A tryptophan lying among leucines and a phenylalanine is the most distinctive feature of this site, which sits on a transcription regulator of the ArsR family from Thermococcus sp. AMT11. The binder is a 72-residue minibinder whose first two helices lie against the target's helices. All structures and binding outcomes described here were computed; none was measured in the laboratory.

Target sequence: MMVGEDTALALKKLESALTKNAHVRTQILTLLMSHPDGLTFKEIKETLKKSDESINQALQALILLGYVEKLGKQYKLKPGVRDGIFRVLWAASDELIMEMRRKGL

Starting binder sequence: SLTLKEAKRIMRKMAKIFNAAMSLFPKGSEDFKMLKKYKRRELRKMAAIVKEQLGVDLSEDEEFEELLESEN

Structure prediction before any mutation:
Amino acid sequence: MMVGEDTALALKKLESALTKNAHVRTQILTLLMSHPDGLTFKEIKETLKKSDESINQALQALILLGYVEKLGKQYKLKPGVRDGIFRVLWAASDELIMEMRRKGL
Amino acid sequence: SLTLKEAKRIMRKMAKIFNAAMSLFPKGSEDFKMLKKYKRRELRKMAAIVKEQLGVDLSEDEEFEELLESEN
Repeated sequence: MMVGEDTALALKKLESALTKNAHVRTQILTLLMSHPDGLTFKEIKETLKKSDESINQALQALILLGYVEKLGKQYKLKPGVRDGIFRVLWAASDELIMEMRRKGL
Repeated sequence: SLTLKEAKRIMRKMAKIFNAAMSLFPKGSEDFKMLKKYKRRELRKMAAIVKEQLGVDLSEDEEFEELLESEN
């Protein structure tokens, strides 16, 4: 997980991870959080009942974004992803509070 | 200076990022519940700023209540 990026970039990455093709990406992340040892492509497909193309596109996006790694035939969350998501969320939250305070000046 | 319209725009962004993070966790999970609790706390901090700076009390505002309860 990328830590130390400016808040605007962090917020954009969180929104990107959660919005475009977000239904399938979100379902995969949720599934992998429940299976820390990882799942194969077939196991993911059978659970989500989505097309091969849509699952493959979502997995490649999650790998590119640094949330998922492929080890052999299994896909799993990279270590620290959950904590990283929380850190990005808190940074974005703090920036929004600060934006509101700054506009009040 | 802060306007009510701008404050609500920022509040909607706050709800959006928490709802997006909540969607990563099963409903009813401890992480989902914790994130919703934190969303409500952050929104209440913003409501306090609005009361302090604009003199507006959002405690009965329908949009504010929807932001507190929304999960989407």

The tryptophan is the target's W90. Nearby stand F86, L89 and S93, with L96, I97 and M100 further along the chain and a second greasy group, L11, L14 and L18, nearer its start. Charged residues such as R82, E99 and K103 lie among them. In the starting model, binder helix 1 placed I10, M14, I17, F18 and L24 against the greasy surface, while helix 2 brought Y38 to W90 and joined D31 to R82 by a salt bridge. This design was the first template.

The first mutant combined A21V, late in helix 1, with Y38R in helix 2. With the starting design as the baseline, A21V/Y38R was predicted to raise affinity for the target. A21 had touched only L89, whereas V21 also reached I85 and F86. R38 stayed against W90, as Y38 had, and M34 and L35 now met W90 too. The larger aliphatic side chain probably suited this greasy patch, but the two mutations were never separated, so neither can claim the gain. The double mutant became the template.

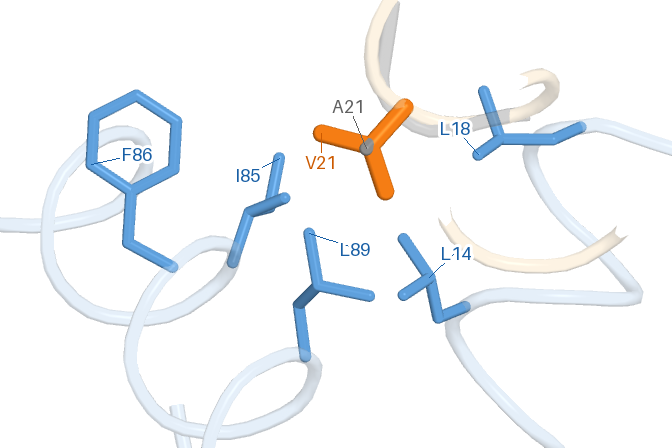
A21V is shown with the old side chain in gray, the new one in orange and the target's residues, including I85, F86 and L89, in blue. Dashes in these pictures mark polar contacts in a single prediction; only those that persist from model to model count as bonds in the text.

The next mutant was L2S, in the loop before helix 1. Following L2S, the target was predicted to be bound as well as by the template. L2 had rested on M100 and K103 and shared a backbone hydrogen bond with K103; S2 had no steady contact with the target. The likely inference is that this end of the binder contributed little. The template was unchanged.

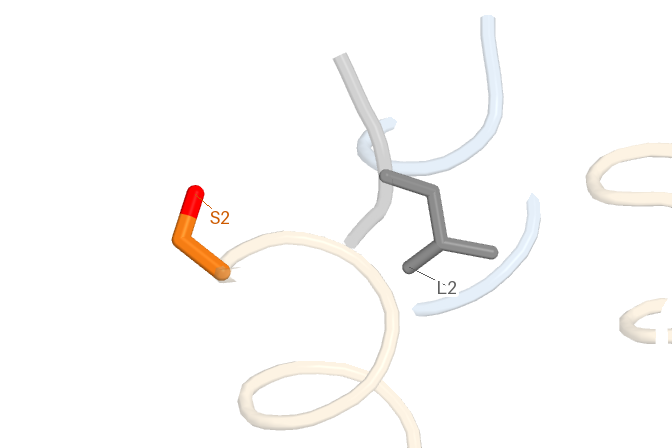
L2S is shown with the old binder laid onto the new pose, where no target residue is close enough to be drawn.

F18Y changed an aromatic residue in the middle of helix 1. Due to F18Y, the modelled interaction was undisturbed. Y18 kept all three of F18's neighbors, L89, W90 and S93, although L24 lost its contact with I85. The shared aromatic ring probably explains the close match. The template stayed as it was.

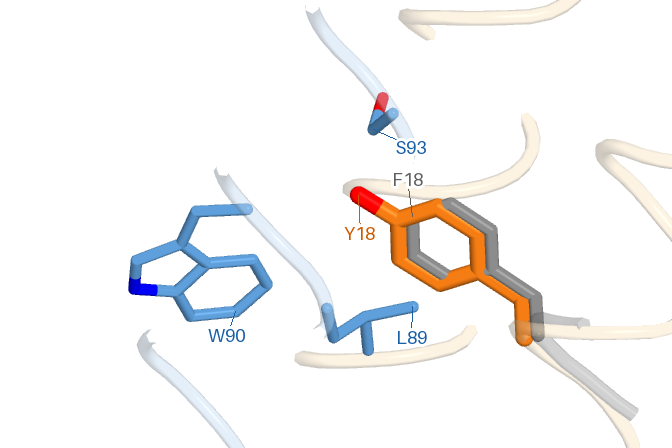
F18Y is shown beside target residues L89, W90 and S93.

M34I lay in helix 2, close to the tryptophan. With the template as the baseline, M34I was predicted to keep affinity for the target at that level. M34 had rested against F86 and W90, while the shorter I34 only grazed R82 and F86. V21 also lost F86, and L24 lost I85. F25 gained R82, but the contacts do not clearly explain why so much loss cost nothing. M34 was retained.

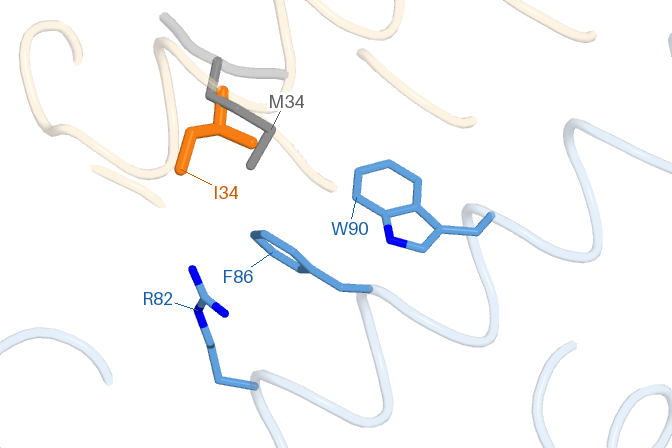
M34I is shown beside target residues R82, F86 and W90.

M14E put a negative charge in the middle of helix 1. Following M14E, the target was expected to be bound about as well as by the template. M14 had covered S93, L96 and I97; E14 kept only S93, to which it added a hydrogen bond, while E42 lost its own bond to S93. The new polar contact may have offset the lost greasy ones. M14 remained in the template.

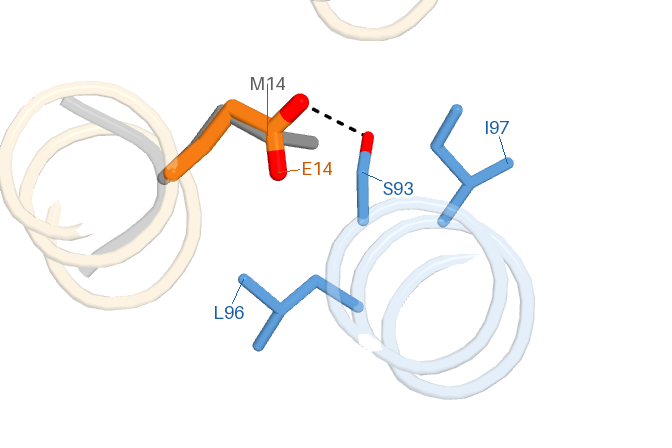
M14E is shown beside target residues S93, L96 and I97.

R9Y replaced a positively charged residue near the start of helix 1. Due to R9Y, the interaction was left undisturbed in the prediction. R9 had formed a salt bridge with E99, and Y9 made no steady contact. K13, one helical turn further on, now paired with E99 instead, which may have made up for the lost charge pair. R9 was kept.

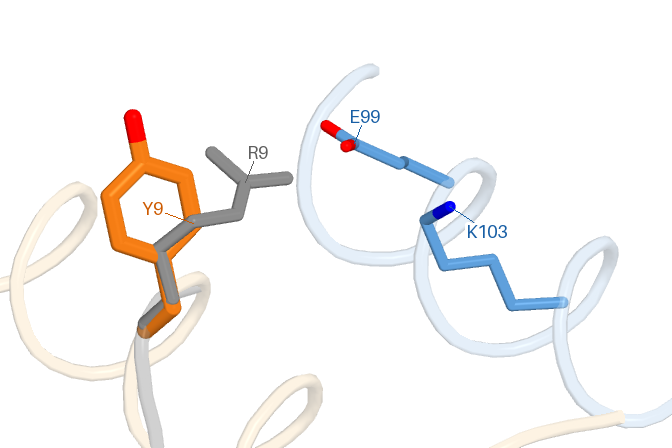
R9Y is shown beside target residues E99 and K103.

S23V fell near the end of helix 1. With the template as the baseline, S23V was predicted to leave affinity for the target level. S23 had only brushed T26 and T30. In the mutant, the backbone of V23 formed a hydrogen bond to T30, while L24 lost I85. With no new contact from the valine side chain itself, little change is unsurprising. The template carried on with S23.

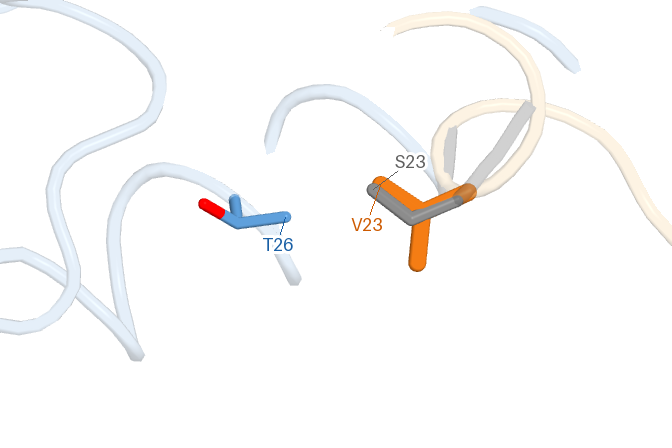
S23V is shown beside target residue T26.

A20L enlarged a small residue on helix 1, near the target's L18. Following A20L, the target was predicted to be bound better than by the template. A20 had scarcely reached L18; L20 lay against L14, E15 and L18, and I17 regained a contact with L11. This was a single mutation, so the gain can be assigned to it, probably because leucine filled greasy space that alanine left open. A20L joined the template.

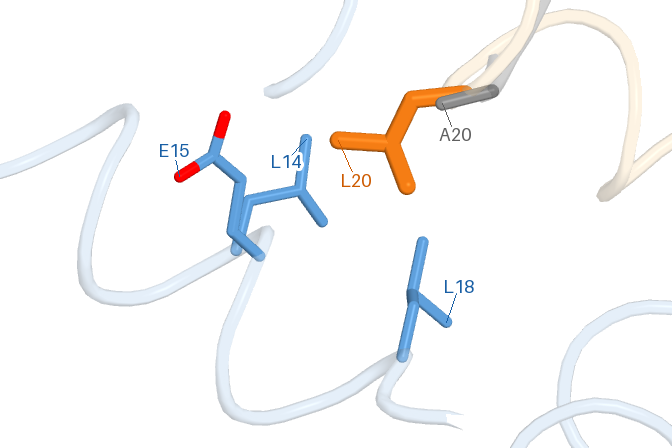
A20L is shown beside target residues L14, E15 and L18.

The next mutant paired I10V in helix 1 with K45Y in helix 2. Due to I10V/K45Y, the interaction was undisturbed by the model's estimate. V10 kept L96 and M100 but lost E99. Y45 met I97 and R101 and formed a hydrogen bond to R101, where K45 had barely touched I97. Elsewhere, M11 lost M100 and E42 lost its hydrogen bond to S93. These gains and losses may have balanced, though the pair cannot be split. Neither mutation was carried forward.

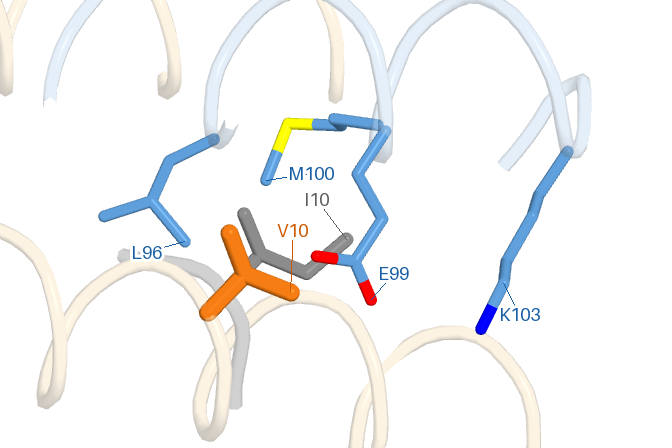
I10V is shown beside target residues L96, E99, M100 and K103.

L24F, at the end of helix 1, was combined with R38K in helix 2. With the template as the baseline, L24F/R38K was predicted to lower affinity for the target. F24 kept L18, L29, I85 and the backbone hydrogen bond to T30, and added L14. K38 still lay against W90. L20, however, lost both L14 and L18. The bulkier ring may have crowded L20 out, but with two mutations present the blame cannot be assigned. Both were dropped.

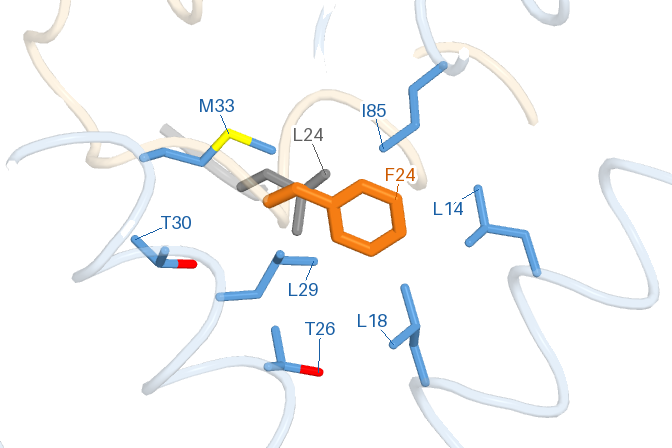
L24F is shown beside target residues that include L14, L18, L29, T30 and I85.

M14H returned to the middle of helix 1. Following M14H, the target was predicted to be bound as well as by the template. Like E14 earlier, H14 formed a hydrogen bond to S93 and kept contact with it, but gave up L96 and I97. E42 again lost its bond to S93. A polar contact probably compensated once more for lost greasy ones. M14 stayed.

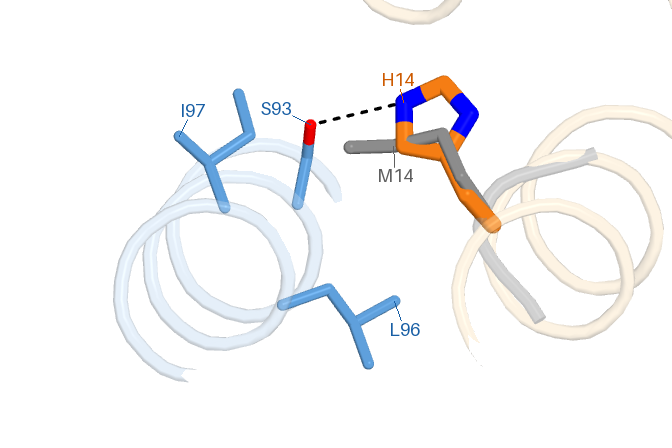
M14H is shown beside target residues S93, L96 and I97.

R9Q was combined with I17V, both in helix 1. Due to R9Q/I17V, the predicted interaction was undisturbed. Q9 lost the salt bridge with E99, but also removed a positive charge from beside K103, and these effects may have cancelled. V17 kept L11 and L89 and lost only A92. The template was not altered.

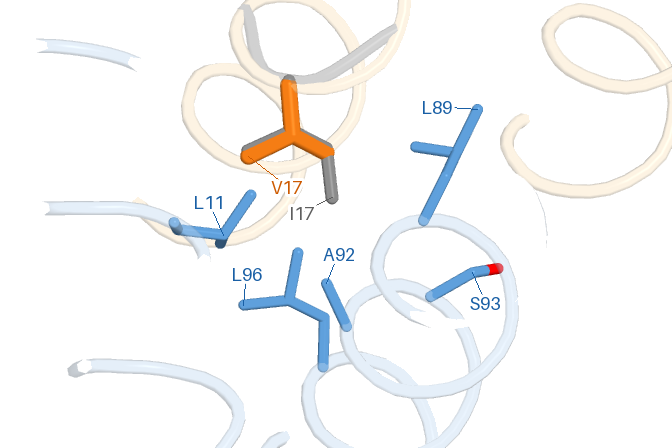
I17V is shown beside target residues L11, L89, A92, S93 and L96.

L20Y tested an aromatic residue at a position already changed once. With the template as the baseline, L20Y was predicted to lower affinity for the target. Y20 kept E15 but lost both L14 and L18, and a new contact between D31 and F86 did not make up the difference. The larger, more polar side chain probably fitted poorly beside the two leucines. L20 was kept.

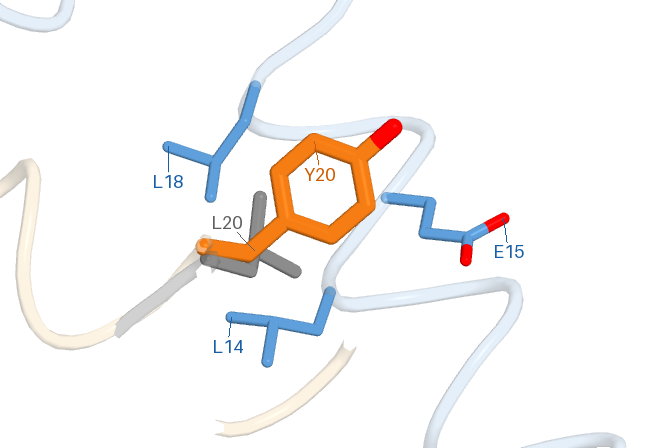
L20Y is shown beside target residues L14, E15 and L18.

E42W replaced a charged residue in helix 2 with the largest aromatic one. Following E42W, the target was predicted to be bound better than by the template. E42 had held a hydrogen bond to S93 but sat near D94, a like charge. W42 formed a hydrogen bond to the backbone of S93 and covered S93, L96 and I97. Trading an unfavorable charge for broad greasy contact probably helped, even though L2 lost its contacts with K103. E42W entered the template.

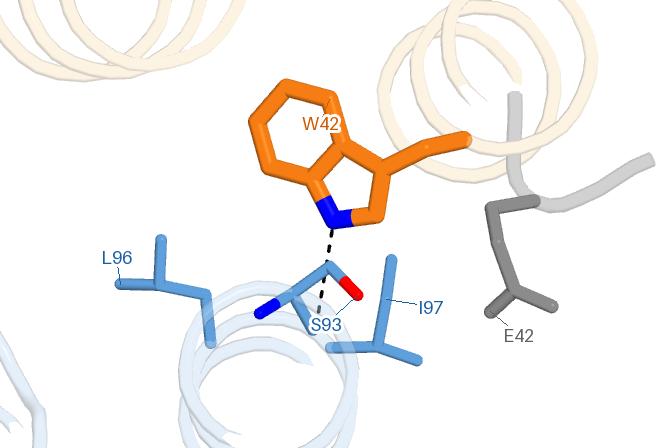
E42W is shown beside target residues S93, L96 and I97.

E60N lay in the loop after helix 2. Due to E60N, the interaction was predicted to be undisturbed. Neither E60 nor N60 had a steady contact with the target, so little effect would be expected. Small shifts elsewhere, with I10 gaining M100 and I17 losing E15, did not change the result. E60 was retained.

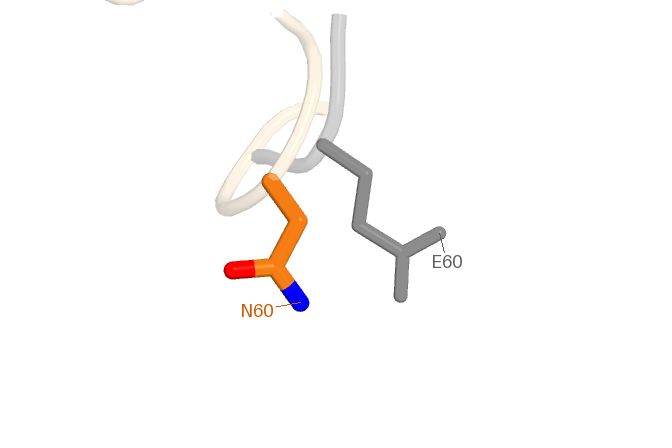
E60N is shown at a position where no target residue is close enough to be drawn.

Q53V was made towards the end of helix 2. With the template as the baseline, Q53V was predicted to keep affinity for the target unchanged. Q53 had formed a hydrogen bond to the backbone of M100 and touched G104; V53 kept only G104. A new salt bridge between E6 and K103 may have offset the lost bond. Q53 stayed in place.

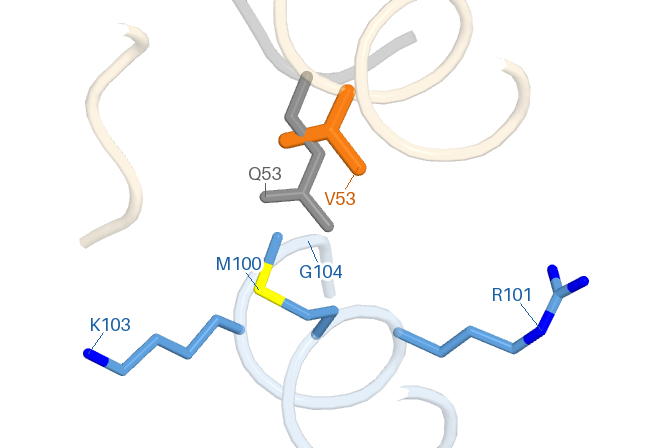
Q53V is shown beside target residues M100, R101, K103 and G104.

The best design overall was therefore the starting sequence with A21V, Y38R, A20L and E42W, and it was predicted to bind far better than the start.

Final binder sequence: SLTLKEAKRIMRKMAKIFNLVMSLFPKGSEDFKMLKKRKRRWLRKMAAIVKEQLGVDLSEDEEFEELLESEN

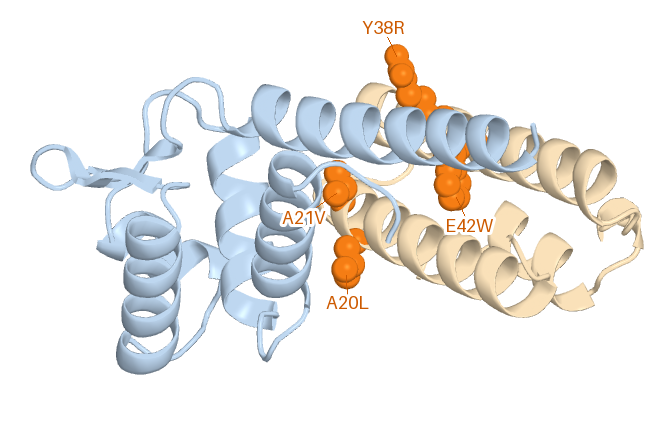
The whole final complex is shown with the target in pale blue, the binder in pale orange and the side chains that differ from the start as orange spheres.

The predictions favor a binder that covers this target's greasy helices with side chains of fitting size. Position 20 gives the clearest lesson: leucine suited the patch around L14 and L18, alanine was too small and tyrosine lost both leucines. Position 42 favored tryptophan, which covers S93, L96 and I97, over a glutamate close to D94. Valine at 21, against I85, F86 and L89, and arginine at 38, against W90, belong to a favorable pair, but their separate shares are unknown. Leucine at 24 is the safer choice, since phenylalanine was tried only alongside R38K, in a mutant that fared worse.

Other positions appear more forgiving. An aromatic residue serves at 18, whether phenylalanine or tyrosine, and position 14 accepts methionine or a polar residue that can bond to S93. The salt bridge from R9 to E99 seems dispensable, as do the contacts of L2. What the predictions advise against is a bulky aromatic at 20, which gives up L14 and L18, and a negative charge at 42, beside D94.